Fitting a nanobody to a HicB-like antitoxin

The surface this nanobody covered centered on a helix where acidic side chains sat beside small hydrophobic ones, with a strand and loops nearby. It belonged to a HicB-like antitoxin domain protein from a toxin-antitoxin system. The structures here were computed, so every effect on binding is a prediction and not a measurement.

Target sequence: MVYPAILEPNGVGGYTARFSDVPEAITEGATREEALANAADALEVALLGRMKDGQDIPPASKGETLVAIPAQAAAKLAFYQAFRASGLSRAALARKIDRDEAEVRRMLDPYHATKLINLDEAMHALGMRLVVSSEVA

Starting nanobody: DVQLVESGGGLVQPGGSLRLSCVASGFTFRYYIMGWVRQAPGKGLEWVSEIFLRGFAKYADSVKGRFAISRDNAKNTLYLQMNRLKPEDTAVYYCARGEYPGFKIDYAGQGTQVTVSS

The predicted pose of the binder on its target:
Amino acid sequence: MVYPAILEPNGVGGYTARFSDVPEAITEGATREEALANAADALEVALLGRMKDGQDIPPASKGETLVAIPAQAAAKLAFYQAFRASGLSRAALARKIDRDEAEVRRMLDPYHATKLINLDEAMHALGMRLVVSSEVA
Amino acid sequence: DVQLVESGGGLVQPGGSLRLSCVASGFTFRYYIMGWVRQAPGKGLEWVSEIFLRGFAKYADSVKGRFAISRDNAKNTLYLQMNRLKPEDTAVYYCARGEYPGFKIDYAGQGTQVTVSS
């Protein structure tokens, strides 16, 4: 899960980093690398905050300077998006994966450390496939 | 079962330094924005600093350049390095867990006293 960042000089030798898709994720850094690292941190916080508040996760625009969030957060957000799109209740999903509703509620909690195998099972039950790939950093 | 246990406060002369620590338990520390708030005698709570999951930090103008917040996610520990301390920094300092946006505090520790005096 990647979003394009906009880096601009901040007028004091550093950079401001922001995201048009996620405007609340605005940061600064003394170097380009620091500003991008801070931007990745703020982006993750912002997206997990939207998930906590039951909000839509915006689609990523196209751009040159791509910022990724950690894979665990990306998987949880992918599950959250698939769950919202399904129209299923938490109880209905719990039945599909043979788990209780409290377990599904924890999977939808952005601040709960859900195991990847459980997210993968839930994604499959939603008619989705969780795909993991890698690229040069 | 959330616990935040501060330490490192004390009496220090103006211009001195202190390092506060906060050991967290009962939650997945690395997923939370953490911060420091303080309460001077006869005053309300003042936000001092907050740190995001991997080190992006923000500071109140009154401490910027003098204080440095950090975290060690492997040790579930939050830190505040306080340099060039001034008498107006005298307060009880609380470790706090917050939610985004706006650093909405949902848990705070018992506090540690910092006194800056000759």

Numbering runs sequentially along each chain, without an antibody scheme. Initially, binder residues 52 to 56 lay along the target helix around Asp41, Glu44 and Val45. The binder's Ile33 and Tyr100 also touched Val45, while its Tyr31 and Tyr32 met Tyr111 in a target loop.

The first trial, F56S, was worth a look because it was predicted to impair binding severely. Binder Phe56 had rested against the target's Thr27, Asn38 and Asp41, spanning strand and helix. With serine, the nanobody could not be placed reliably, so there were no new contacts to interpret.

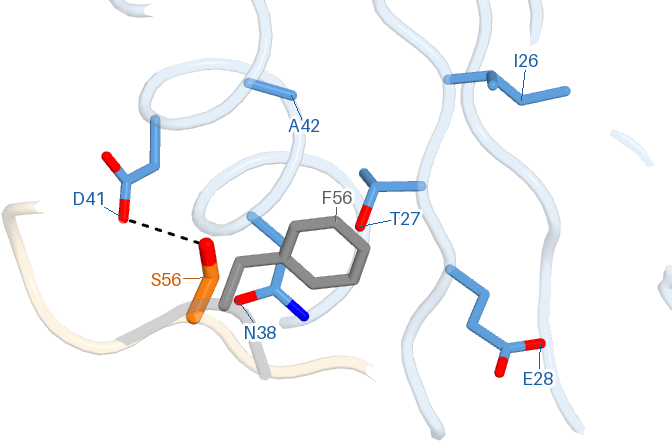
F56S beside target Thr27, Asn38 and Asp41, with the old side chain gray, the new one orange and target residues blue. Dashes in these pictures mark polar contacts in a single prediction; the text goes by what most predictions agree on, which may be fewer bonds.

When F52W was applied to the starting design, predicted binding went down. Tryptophan touched the same target residues as phenylalanine, Asp41, Ala42 and Val45, but binder Ile33 lost its contact with Val45. The larger ring may have crowded its neighbor.

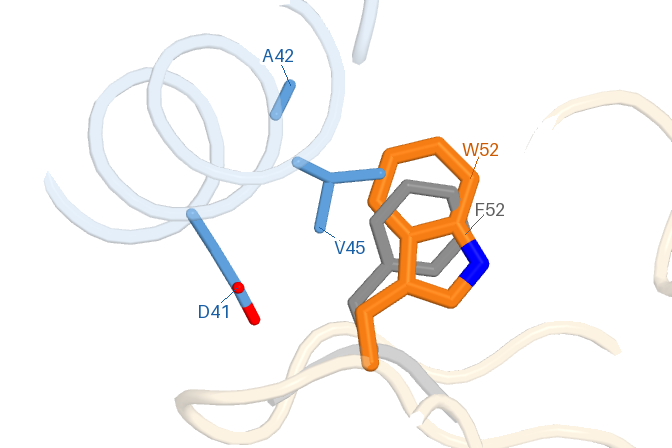
F52W beside target Asp41, Ala42 and Val45.

Given G55N, binding was expected to improve over the starting design. Glycine had offered only a backbone hydrogen bond to target Asp41. Asparagine kept it, leaned against target Ala37 and hydrogen-bonded to that residue's backbone, plausibly adding an anchor on the helix. This became the best design so far.

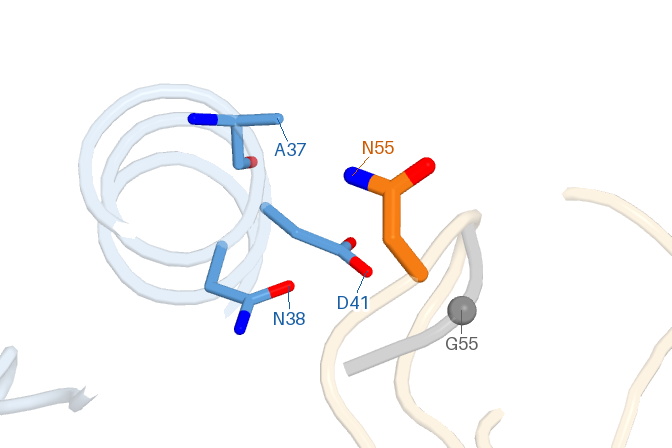
G55N beside target Ala37, Asn38 and Asp41.

As for F56S on this new background, the modeled binder held the target far more loosely. Serine hydrogen-bonded to target Thr27 but gave up the ring's packing against Thr27 and Ala42. Binder Arg54 gained a salt bridge to target Asp41 while losing Ala40 and Pro70, and binder Arg30 lost a salt bridge to target Glu44. The new polar contacts apparently could not cover these losses.

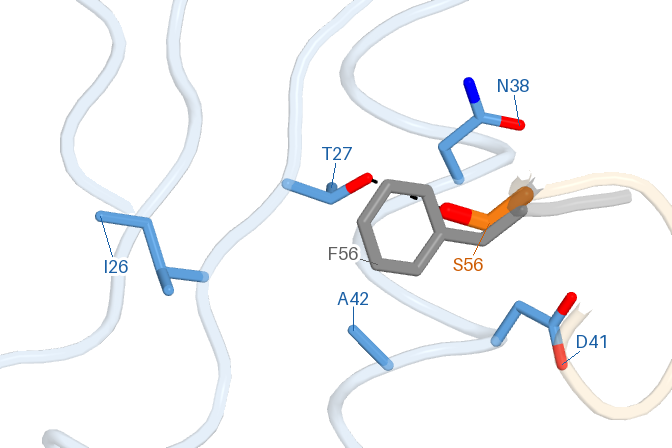
F56S beside target Thr27, Asn38, Asp41 and Ala42.

Compared with the best design so far, the binder carrying F52N showed a large loss of predicted affinity. No dependable bound arrangement emerged. A small polar amide was probably a poor substitute for a ring covering the target's hydrophobic Ala42 and Val45.

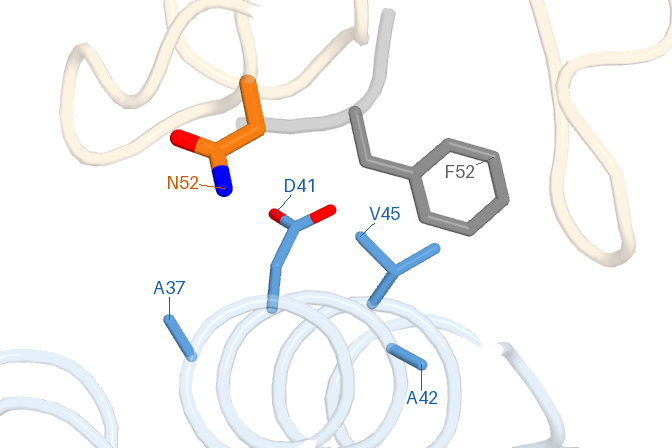
F52N beside target Asp41, Ala42 and Val45.

Within the binder, R30Y increased predicted affinity. Arginine's salt bridge to target Glu44 gave way to a tyrosine that both lay against Glu44 and hydrogen-bonded to it. Next door, binder Tyr31 gained a hydrogen bond to target Lys76. Together these seemed to outweigh the charge pair, and R30Y was carried forward with G55N.

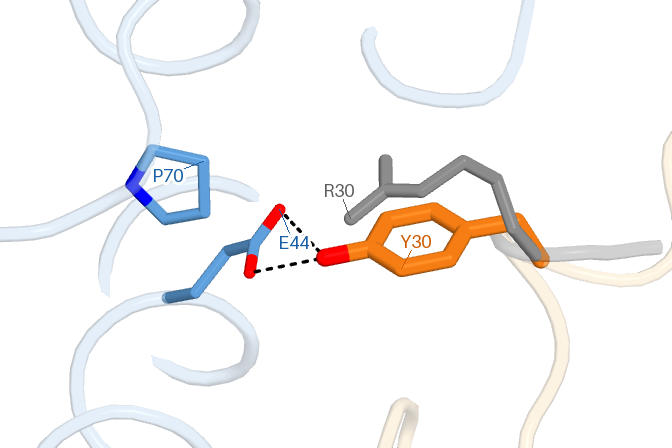
R30Y beside target Glu44 and Pro70.

L53K deserved a look because it impaired modeled binding. Lysine kept leucine's contacts with target Asp41, Glu44 and Val45 and added a salt bridge to Glu44. Despite some gains elsewhere, binder Tyr30 lost Glu44 and binder Tyr31 lost target Leu48. Lysine may have competed with Tyr30 for the same carboxylate.

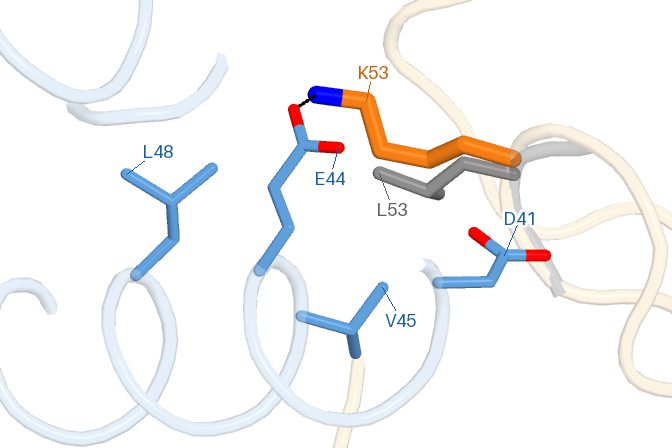
L53K beside target Asp41, Glu44, Val45 and Leu48.

With L53N applied instead, predicted binding fell steeply, and the nanobody's position became uncertain. Leucine had nestled against target Glu44 and Val45, a surface that likely suited a nonpolar side chain better than a short amide.

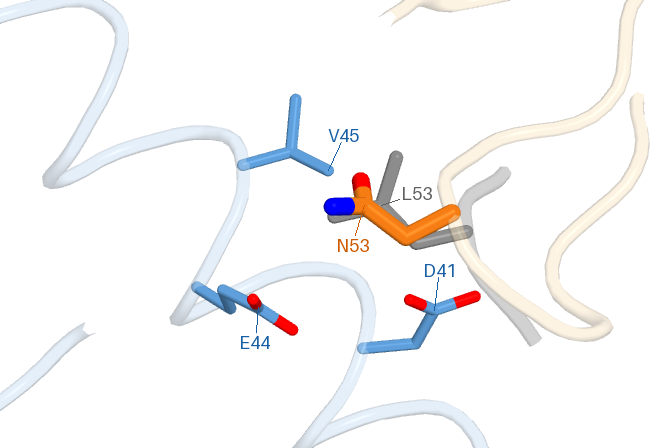
L53N beside target Asp41, Glu44 and Val45.

Given Y30M, expected binding was greatly diminished. Methionine, with neither ring nor hydroxyl, lost target Glu44 and found no lasting partner. Binder Tyr31 also let go of target Leu48 and Lys76, and binder Arg54 lost its hydrogen bond to target Ala40, suggesting that the disturbance spread.

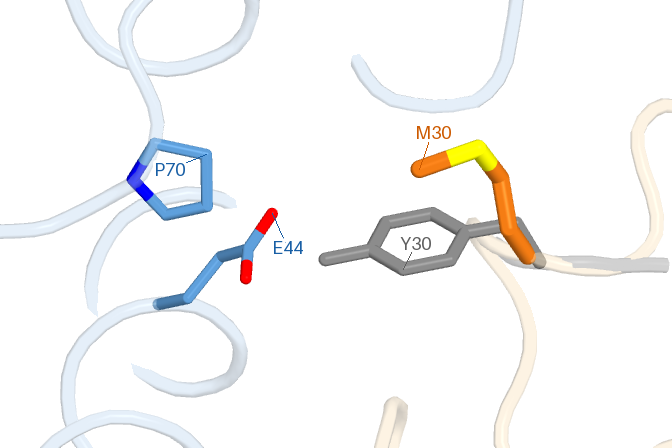
Y30M beside target Glu44 and Pro70.

As for F52L, the binder was predicted to hold on much more loosely. Leucine still touched target Ala42 and Val45 and also reached Asp41, while binder Glu99 picked up target Tyr111. The contacts did not explain the drop.

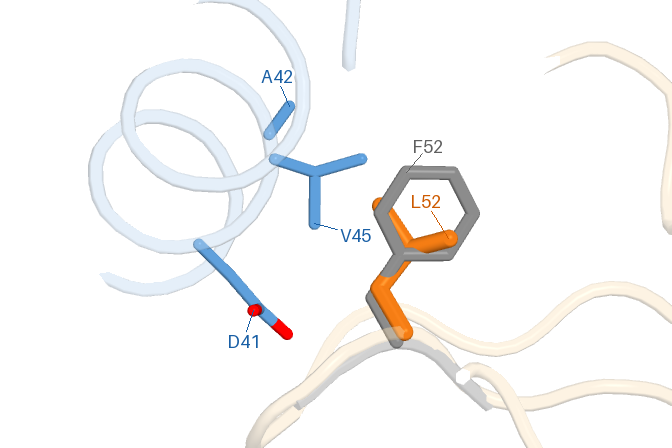
F52L beside target Asp41, Ala42 and Val45.

Relative to the best design so far, the binder carrying L53F showed a gain in computed affinity. Phenylalanine kept the backbone hydrogen bond to target Asp41 and the packing against Glu44 and Val45. Binder Phe56 gained target Ala42, while binder Tyr31 lost target Ala113. The ring may have filled the same site more fully, and L53F joined R30Y/G55N.

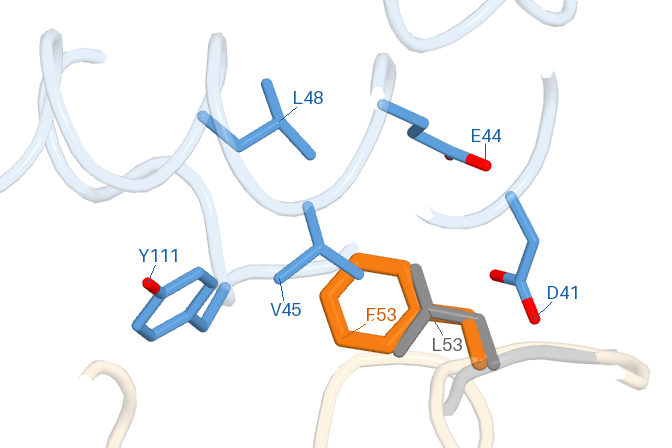
L53F beside target Asp41, Glu44 and Val45.

Within this updated binder, F56S decreased predicted affinity. Serine again traded packing against target Thr27 and Ala42 for a hydrogen bond to Thr27. Binder Tyr100 gained a hydrogen bond to the backbone of target Glu24, but binder Tyr31 lost its bond to target Lys76.

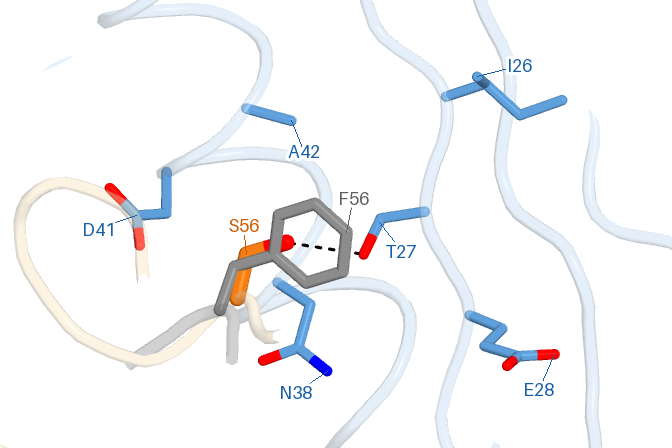
F56S beside target Thr27, Asn38, Asp41 and Ala42.

Y30N merited a look because it weakened predicted binding. Asparagine can form hydrogen bonds, but it was probably too short to reach target Glu44 and made no persistent contact. Binder Tyr31 and Phe56 also lost target Lys76 and Ala42, respectively.

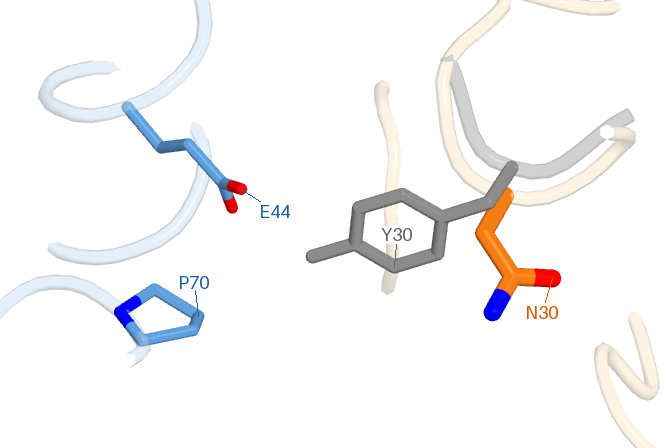
Y30N beside target Glu44 and Pro70.

When Y100V was applied, modeled binding went down. Tyrosine had covered target Val45 and Ala46. Valine kept Val45 and met target Tyr111 through packing and a backbone hydrogen bond, while binder Pro101 reached target Asp53. Losing Ala46, along with binder Tyr31's bond to target Lys76, may have cost more than these additions returned.

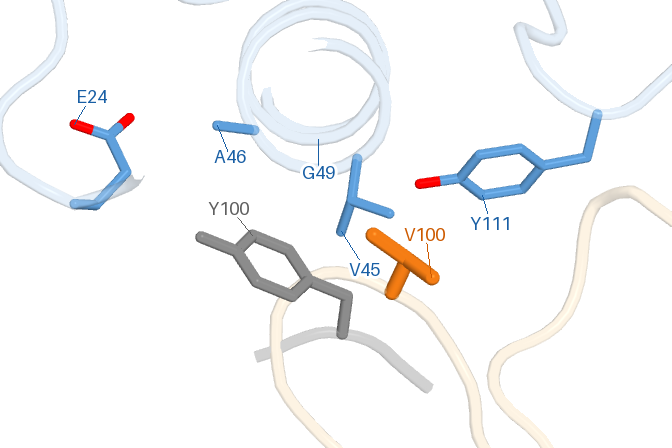
Y100V beside target Val45, Ala46 and Tyr111.

Given T28I, expected binding was essentially unaltered. Threonine had only grazed Tyr111 and Ala113 in the target loop. Isoleucine settled against Ala113, but that contact seemed to add little, and the mutation was not kept.

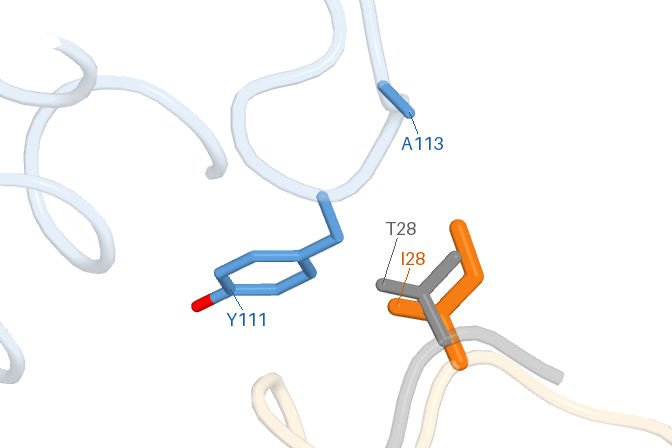
T28I beside target Tyr111 and Ala113.

As for F56Q, the predicted grip on the target was far looser. Glutamine retained target Thr27, Asn38 and Asp41 and added a hydrogen bond to Thr27. It missed Ala42, however, and binder Tyr31 lost target Lys76. Reach alone apparently could not replace a flat hydrophobic ring.

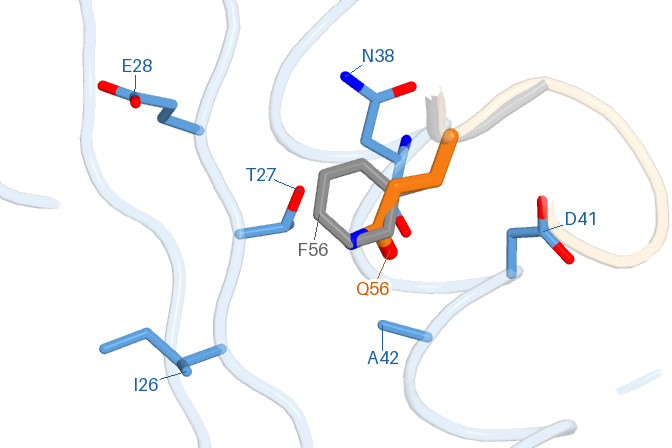
F56Q beside target Thr27, Asn38, Asp41 and Ala42.

Against the best design so far, the binder carrying Y30V showed a loss of predicted affinity. The short, nonpolar valine did not engage target Glu44. Binder Tyr31 lost target Lys76 and binder Arg54 lost target Ala40 and Pro70, which a new contact between binder Phe53 and target Tyr111 did not appear to offset.

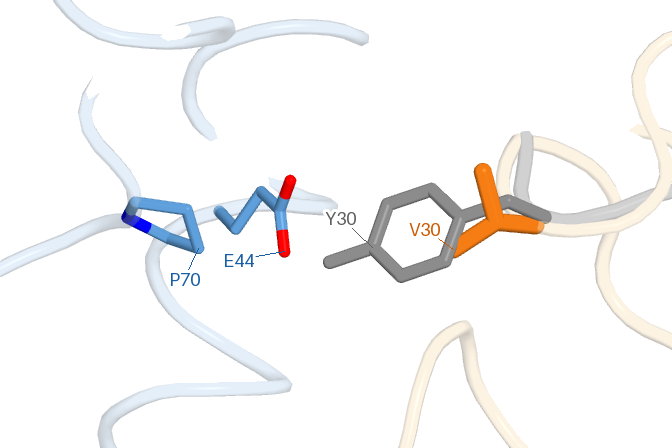
Y30V beside target Glu44 and Pro70.

Within the binder, F56V sharply decreased computed affinity. Valine kept target Asn38 and Asp41 but reached neither Thr27 nor Ala42. Binder Asn55 and Tyr31 lost their hydrogen bonds to target Ala37 and Lys76, and binder Arg54 left target Pro70. Hydrophobicity without the ring's size seemed insufficient.

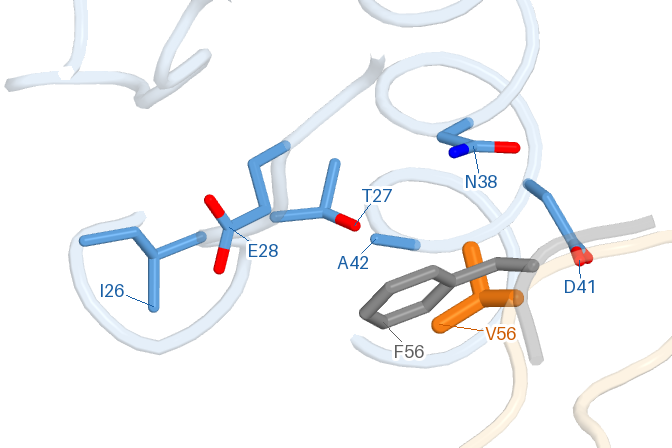
F56V beside target Thr27, Asn38, Asp41 and Ala42.

The best design overall was R30Y/L53F/G55N. It was predicted to bind far better than the starting nanobody, with a confidently modeled interface.

Final nanobody: DVQLVESGGGLVQPGGSLRLSCVASGFTFYYYIMGWVRQAPGKGLEWVSEIFFRNFAKYADSVKGRFAISRDNAKNTLYLQMNRLKPEDTAVYYCARGEYPGFKIDYAGQGTQVTVSS

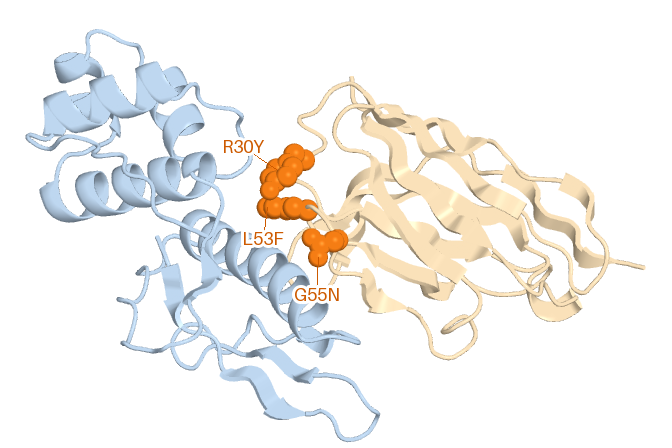
The whole final complex, with the target pale blue, the binder pale orange and the R30Y/L53F/G55N side chains as orange spheres.

For this target, the predictions favored aromatic side chains along the helix. On the binder, that meant Phe52 over target Ala42 and Val45, Phe53 against Glu44 and Val45, Phe56 spanning from Thr27 to the helix, and Tyr100 over Val45 and Ala46. Backbone hydrogen bonds from binder residues 53 to 56 converged on target Asp41.

Around that core, the favored polar groups were those able to reach a partner: binder Asn55 to target Ala37 and Asn38, Tyr30 to target Glu44, and Tyr31 to target Lys76. Binder Arg54 supplied a salt bridge to Glu44, though like Tyr31 it was never varied. The predictions argued against small or polar replacements at binder position 56, tryptophan, leucine or asparagine at 52, lysine or asparagine at 53, and giving up the tyrosine at 30 or 100. An extra hydrogen bond or salt bridge was not favored when it came at the cost of a well-seated ring.